# Shaping a minibinder against an EVE domain-containing protein

The target, an EVE domain-containing protein from Actinomycetes: MTADPPLTRDSFRRVQPITTPRPMPQLPDRVWTDEDWDRIRRGYRSRDMDEKWNVFCEGDVLFMHRSWTGHGIYEASFARVPEGGRKIASAVVESDGKRYRSKGDEHDRLMLELVISAIVLGEPAADLRAGLRRLTGRASGKSDLPPGVVEHSALGLRSES

The starting design, a 63-residue minibinder: MDDDDESFDDVLDPPEQEILGEAFRRIRERGDDPEYRRARRAAQQGLYRFFEDELERALRRLR

Computed backbone of the complex, before any changes:
């Protein structure tokens, strides 16, 4: 049987759009297969407050919102590539510091890819998680943060399903 | 907060920090220090569901 219908903007109690979009100068290089895209476009709904991301798509645009507040953080536009599959062709991130504090362009690129990989697709994403720990430690000045603290608080616990 | 020094700036954005702070404030006002310490330790591990009712109340209060 086919999967449940894709989540939409109306599937969530609260959705607040990005107030001050800023183009992301660094984007994931990954090409997602058509099978990946079928799963990505169905979205993801947080089940409890341990999780931090609600994700939905409108056409070829993927929206990533914080689950607690409904604040939009990332929007990514996908485009087909000649050899098949899709990649992110452009993206914006929230730049209003009252809603989101970026830890840098590399961190935003990594977080965008990591949410798709670990939260939406349910992949282990070990290399991306290691990158998150490294970049978060560098930004905080705490280079030896415990492996789970960063992931559980920044990405959310369902990241390893 | 000196003996439970931690920073959520590294992993939470300002709105979530405000919600969490309000939840902690409400727990402390009840005078149950063990509950407060458990909630802070759970938050340090990203395990917010253990005091989810307080977080939901805080979210509604601050909106």
């Amino acid at each position: 049987m086919t999967a449940d219908p894709p989540l939409t903007r109306d599937s969530f109690r609260r959705v607040q759009p990005i107030t001050t979009p800023r183009p992301m100068p660094q984007l994931p290089d990954r090409v997602w297969t058509d099978e990946d895209w079928d799963r990505i476009r169905r979205g993801y709904r947080s089940r409890d407050m341990d999780e931090k991301w609600n994700v939905f798509c409108e056409g070829d645009v993927l929206f990533m919102h914080r689950s607690w507040t409904g604040h939009g953080i990332y929007e990514a536009s996908f485009a087909r590539v000649p050899e098949g599959g899709r990649k992110i062709a452009s993206a914006v991130v929230e730049s209003d510091g009252k809603r989101y504090r970026s830890k840098g362009d590399e961190h935003d690129r990594l977080m965008l890819e990591l949410v798709i990989s670990a939260i939406v697709l349910g992949e282990p994403a070990a290399d991306l998680r290691a990158g998150l720990r490294r970049l978060t430690g560098r930004a905080s000045g705490k280079s030896d943060l415990p492996p789970g603290v960063v992931e559980h608080s920044a990405l959310g616990l369902r990241s390893e399903s | 907060m000196d003996d439970d020094d931690e920073s959520f700036d590294d992993v939470l954005d300002p709105p979530e920090q405000e919600i969490l702070g309000e939840a902690f404030r409400r727990i402390r006002e009840r005078g149950d220090d063990p509950e407060y310490r458990r909630a802070r330790r759970a938050a340090q591990q990203g395990l917010y569901r253990f005091f989810e009712d307080e977080l939901e109340r805080a979210l509604r209060r601050l909106r």

The site on the target combines loops around Asp50, Trp68 and Arg99 with a helical stretch carrying Val149, Val150, His152 and Ser153. The binder meets it with four helices and their connecting loops. All structures and effects on binding here are computed, and none has been checked by experiment. Each trial alters the best design so far, called the template, and is compared with it.

## The binder's loops and flanking helices

Trial 1. Predicted binding strength for the D13L+G46H variant is far lower than for the template. Binder Asp13, in the loop after helix 1, forms a salt bridge with target Arg66 and a hydrogen bond to the backbone of target Arg101. A leucine side chain can make neither. Binder Gly46 grazes target His152 and Ser153, where histidine may not fit. The variant has no reliable modeled pose, so both explanations are conjecture.

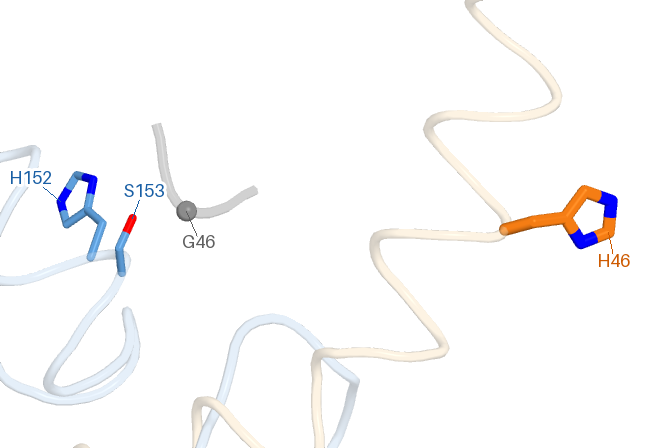
G46H near target His152 and Ser153, with the variant laid onto the template's pose, the old residue gray, the new one orange and target residues blue. The close-ups each come from a single predicted structure, whose polar contacts are dashed; only those that persist from model to model count as bonds in the text.

Trial 2. Introduced into the binder, Q45Y+E56Q gives a predicted affinity that is about the same. Position 45, in helix 3, hydrogen-bonds to target His152 through its backbone, which probably explains why tyrosine can stand in for glutamine. Binder Gln56, in helix 4, settles against target Met49, while hydrogen bonds from binder Asp10 and Glu52 disappear. The starting design remains the template.

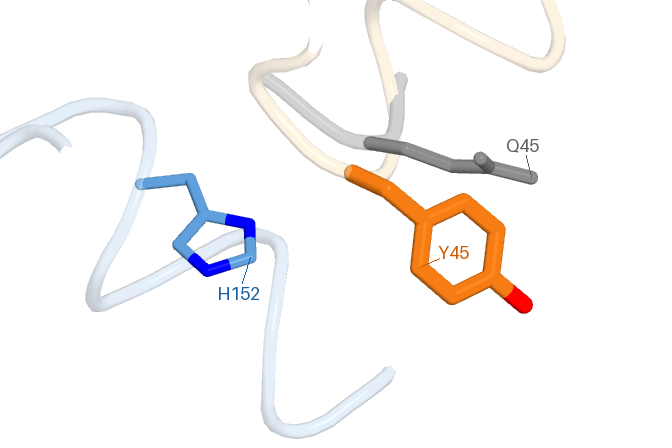
Q45Y beside target His152.

Trial 3. V11L+E56R, when compared with the template, produces tighter binding in the model. In helix 1, binder Val11 touches target Val150 and Ser153, and the longer leucine also reaches Leu145 and Val149. Binder Phe8 joins it against target Val149, and binder Arg56 rests on target Met49, which the glutamate only brushed. Better coverage of the hydrophobic patch is a plausible cause, although neither change is tested alone. Both are carried forward.

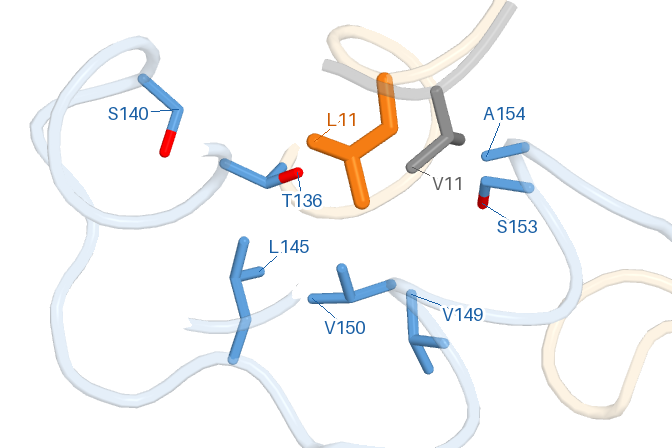
V11L among target Leu145, Val149, Val150 and Ser153.

Trial 4. A set of charged replacements, P34E+L47R+L59R, is predicted to strengthen binding to the target. In the loop after helix 3, binder Arg47 keeps the leucine's contact with target Leu157 and adds a salt bridge to target Asp50. In helix 4, binder Arg59 trades packing against target Trp68 for a hydrogen bond to its backbone, despite lying near the like charge of target Arg14. Position 34, in helix 3, makes no lasting contact in either form. The new polar bonds may account for the gain, and all three changes enter the template.

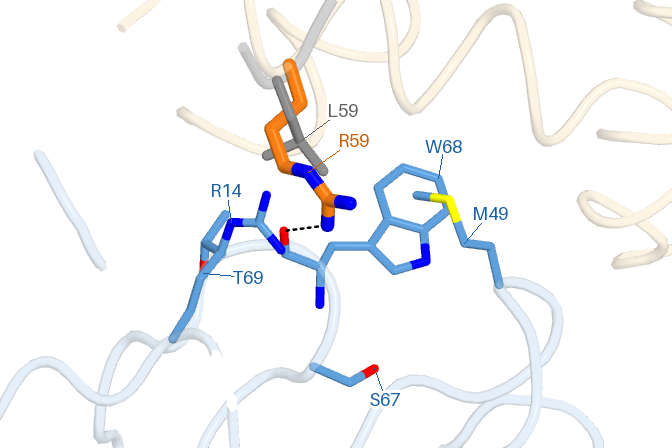
L59R with target Arg14, Met49 and Trp68.

## The start of helix 2 and the loop after helix 3

Trial 5. P15A+R49S is worth a look, because it hardly moves predicted binding. Binder Pro15 lies against target Thr69, His71 and Arg99, whereas alanine only skims that surface. Binder Ser49 replaces the arginine's salt bridge to target Asp50 with a hydrogen bond and keeps the backbone bond to the same residue, which may be compensation enough. The template stays as it is.

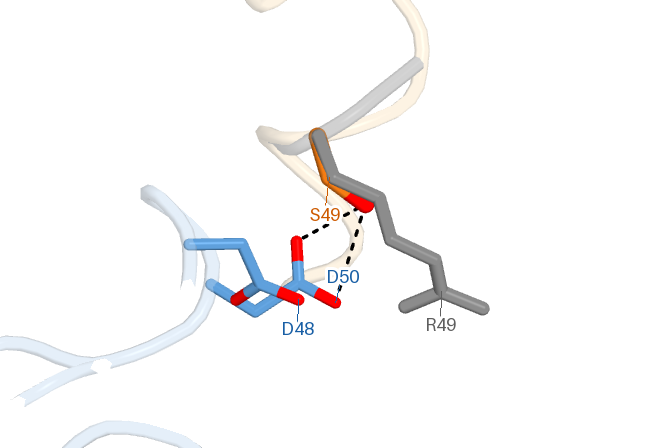
R49S beside target Asp48 and Asp50.

Trial 6. Binding strength for the P15A+Q45L+R47W variant is computed to be far lower than for the template. Binder Trp47 turns to target His152, giving up the arginine's contacts with target Asp50 and Leu157. Binder Leu45 retains its backbone bond to His152, and Ala15 gains one with target Lys98. Since P15A is tolerated in trial 5, suspicion falls mainly on the loss of Arg47, though Q45L may contribute. None of the changes is kept.

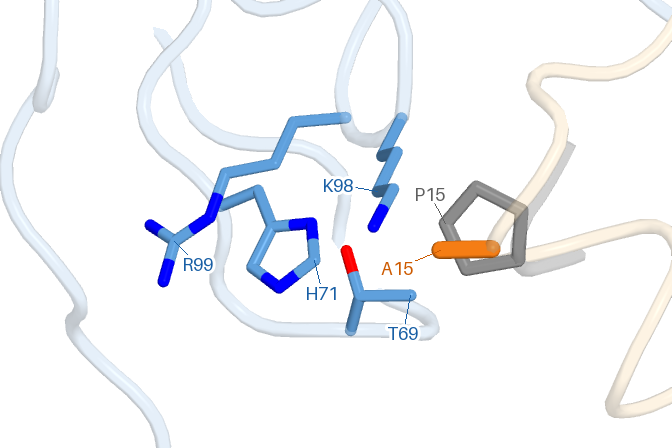
P15A near target Thr69, His71, Lys98 and Arg99.

## Helices 1 and 4 and their neighbors

Trial 7. Introduced into the binder, E6R+I27A lowers the expected affinity and is not retained. Binder Glu6 lies just within reach of target Lys142, which might repel an arginine. The contact between binder Ser7 and that lysine is lost, as is the salt bridge from binder Arg47 to target Asp50. Position 27, in helix 2, has no stable target contact before or after, so any effect there is presumably indirect, perhaps through the binder's fold.

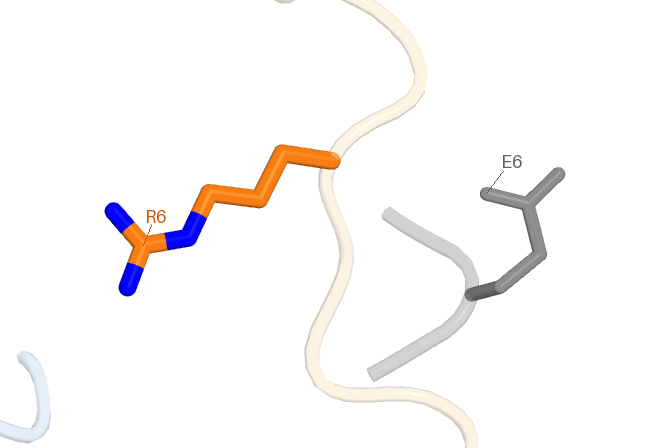
E6R with the template laid onto the new pose and no target residue near enough to draw.

Trial 8. Compared with the template, F8W+L55A produces much looser predicted binding. Binder Trp8 meets target Val149 just as phenylalanine does. Binder Leu55 spans target Met49 and Trp68, but alanine reaches only the methionine, and binder Arg47 again loses its salt bridge. Uncovering the Trp68 ring is a likely cost, although the added bulk at position 8 cannot be excluded. The pair is dropped.

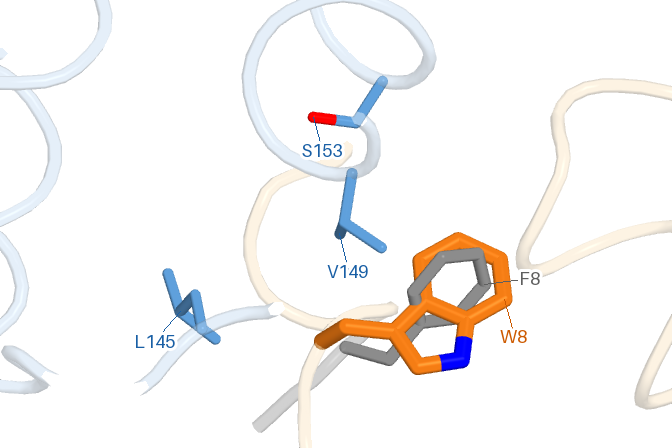
F8W near target Leu145, Val149 and Ser153.

Trial 9. A combination spanning helices 1 and 4, L11E+R56V+R59Q, weakens modeled binding. Binder Glu11 gains a salt bridge to target Lys103 but abandons Leu145 and Val149, and binder Phe8 also leaves that valine. Binder Gln59 preserves the hydrogen bond to the backbone of target Trp68, while Val56 loses only a glancing contact. A charge pair seems a poor exchange for nonpolar packing here, and the template is unchanged.

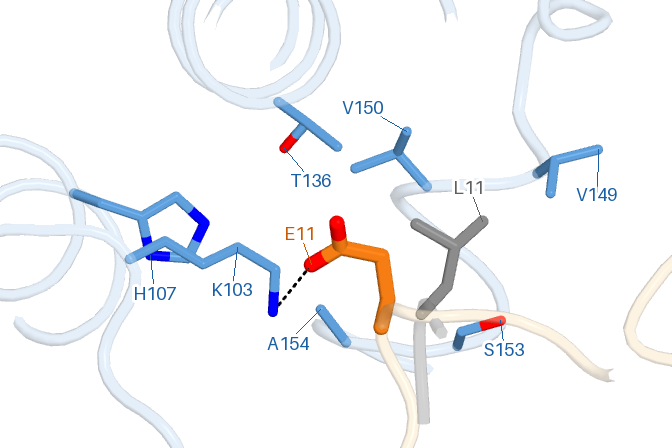
L11E among target Lys103, Val149, Val150, Ser153 and Ala154.

Trial 10. D10A+R49S deserves attention, because it leaves predicted binding about level. Two salt bridges disappear, from binder Asp10 to target Lys142 and from binder Arg49 to target Asp50, though the serine again supplies a hydrogen bond. Such bridges may add little when water competes for the charges. Neither change is adopted.

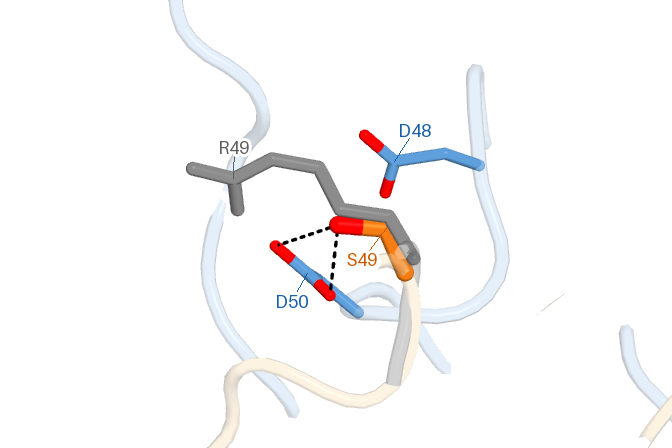
R49S facing target Asp48 and Asp50.

Trial 11. Binding strength for the L11F+P15A+R47F variant is predicted to fall below that of the template. Binder Phe11 shifts from target Leu145 and Val149 toward Thr136 and Ser153. Binder Phe47, like the earlier tryptophan, leaves target Asp50 and Leu157 for His152, and Ala15 makes only light contact. Either ring could be responsible, since each forfeits partners of the flexible side chain it replaces. The template stands.

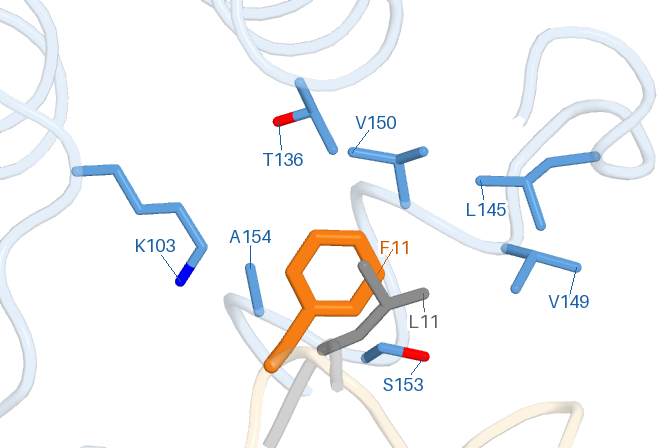
L11F among target Thr136, Leu145, Val149, Val150 and Ser153.

## Contacts along the target's loops

Trial 12. Introduced into the binder, P15Y+L55M compromises the computed affinity and is set aside. Binder Tyr15 keeps the proline's contacts with target His71 and Arg99, loses Thr69 and forms a backbone hydrogen bond with Lys98. Binder Met55 touches target Met49 and Trp68, as leucine does. These contacts do not readily explain the decline, though both new residues are more flexible and may cost more to hold in place.

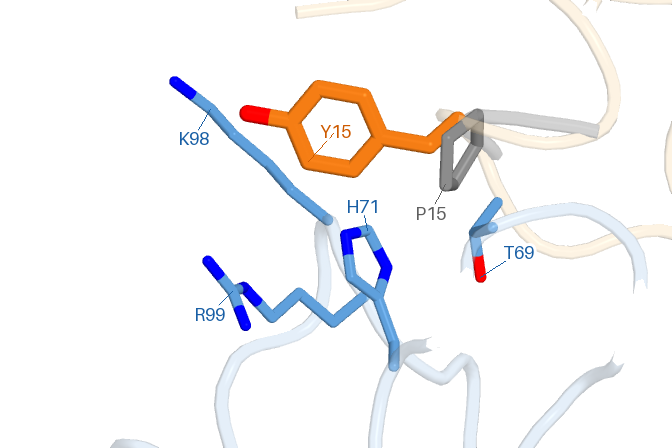
P15Y beside target Thr69, His71, Lys98 and Arg99.

Trial 13. Q45L+Y48W+R49N, set against the template, produces looser binding in the model. Binder Trp48 retains the tyrosine's packing with target Met49 and Trp68 but loses Lys52. Binder Asn49 exchanges a salt bridge for hydrogen bonds along target Asp48, Met49 and Asp50, while binder Glu52 loses its bond to that stretch. Leu45 keeps its backbone bond. The new bonds may simply displace existing ones, but no single cause is isolated, and nothing is carried forward.

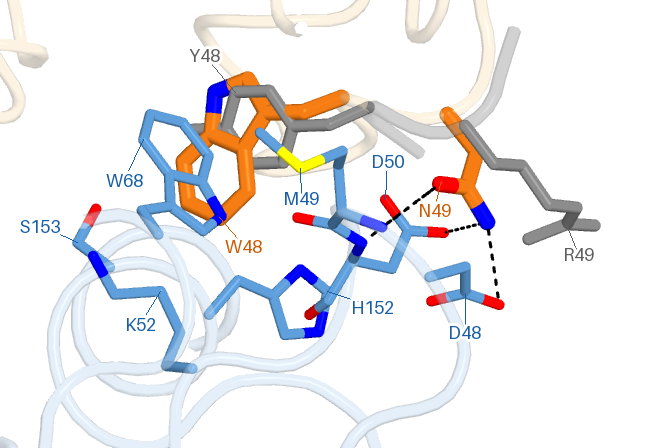
Y48W+R49N with target Asp48, Met49, Asp50, Lys52 and Trp68.

Trial 14. A move to smaller side chains, P15A+Q45A+R49S, leaves predicted binding essentially as it is. Binder Ala15 and Ser49 behave as in trial 5, and Ala45 keeps the glutamine's bond to target His152. Positions 45 and 49 therefore appear to work largely through their backbones. The template is retained.

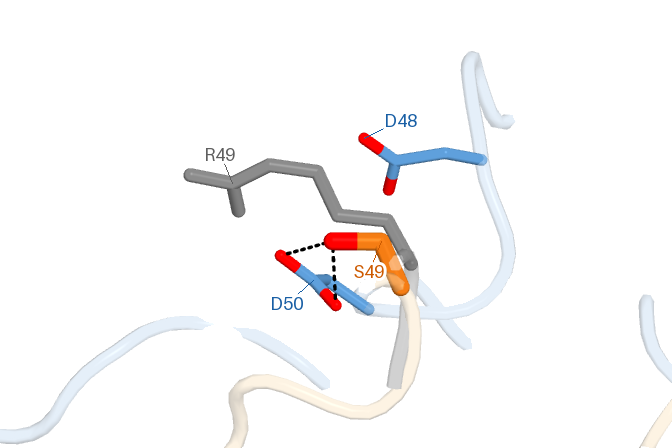
R49S next to target Asp48 and Asp50.

## The target's helical face and nearby strands

Trial 15. L11W+L55F+R56Y is worth examining, because it severely impairs predicted binding. Binder Trp11 leaves target Leu145 and Val149 for Lys103 and Thr136, repeating the loss seen with glutamate and phenylalanine. Binder Phe55 still touches target Met49 and Trp68, but nearby binder Glu52 loses its hydrogen bond, and Tyr56 finds no steady partner. The rings at 11 and 55 may be too bulky for spaces that suit leucine. All three changes are discarded.

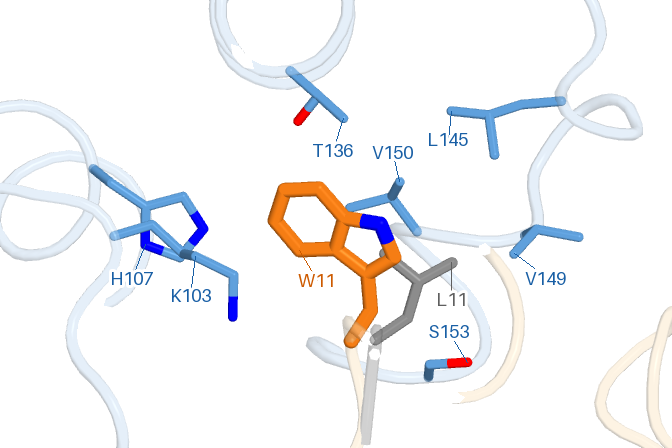
L11W among target Lys103, Thr136, Leu145, Val149 and Val150.

Trial 16. Modeled binding strength for the L12N+P14Y variant is lower than for the template. Binder Asn12 loses the leucine's contact with target Ser153. Where binder Pro14 rests on target Lys98 and Arg101, tyrosine reaches toward Arg66, Ile73 and Tyr100. Between them, binder Asp13 switches its salt bridge from target Arg66 to Lys103, suggesting a less favorable arrangement of the whole turn. The template keeps its original turn.

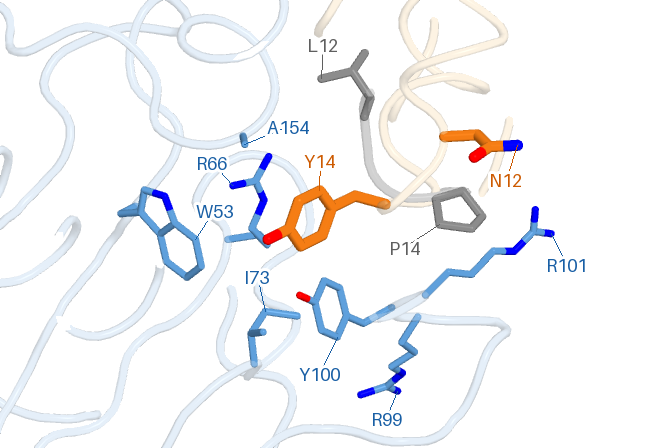
L12N+P14Y near target Arg66, Ile73, Tyr100 and Arg101.

Trial 17. Introduced into the binder, Q45T+G46N gives a greatly reduced predicted affinity. Binder Gln45 and Gly46 both hydrogen-bond to target His152 through their backbones, and both bonds vanish. Glycine may permit a close approach that asparagine cannot, or the branched threonine may distort the end of helix 3. Neither change is kept.

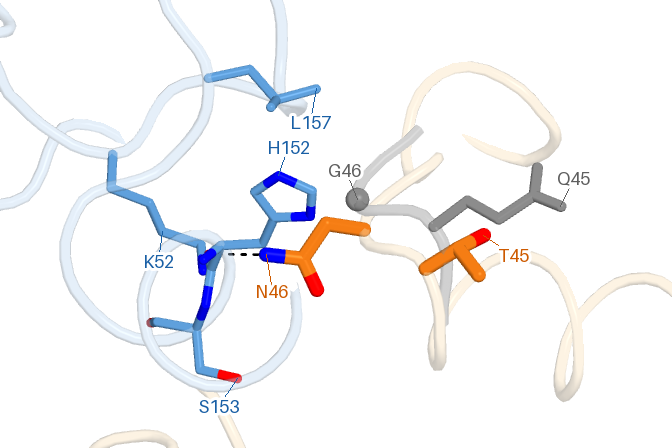
Q45T+G46N with target Lys52, His152, Ser153 and Leu157.

## The whole interface

The best design is the template from trial 4, which carries V11L+P34E+L47R+E56R+L59R and is predicted to bind far better than the start.

Its sequence: MDDDDESFDDLLDPPEQEILGEAFRRIRERGDDEEYRRARRAAQQGRYRFFEDELRRARRRLR

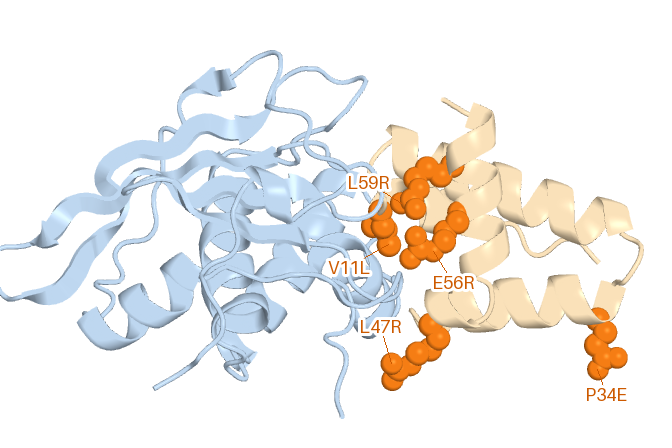
The final complex, with the target pale blue, the binder pale orange and the side chains that differ from the start as orange spheres.

The predictions favor medium-sized aliphatic side chains at two hydrophobic patches: binder Leu11 against target Leu145, Val149 and Val150, and binder Leu55 against target Met49 and Trp68. Binder Phe8 supports the first patch and Tyr48 the second. Variants with a ring at 11 or 55, glutamate at 11, or alanine or methionine at 55 all fare worse, though always alongside other changes.

Around these patches, the models favor binder Arg47 paired with target Asp50, and binder Asp13 paired with target Arg66 in a turn that retains Leu12 and Pro14. They also favor binder Gly46, with its backbone bonded to target His152, and possibly a hydrogen-bond donor at 59 for the backbone of target Trp68. Aromatic residues at 47 and larger residues at 46 appear only in poorer variants and seem best avoided. Binder positions 10, 15 and 45 accept alanine, and 49 accepts serine, with little predicted effect in the combinations tried.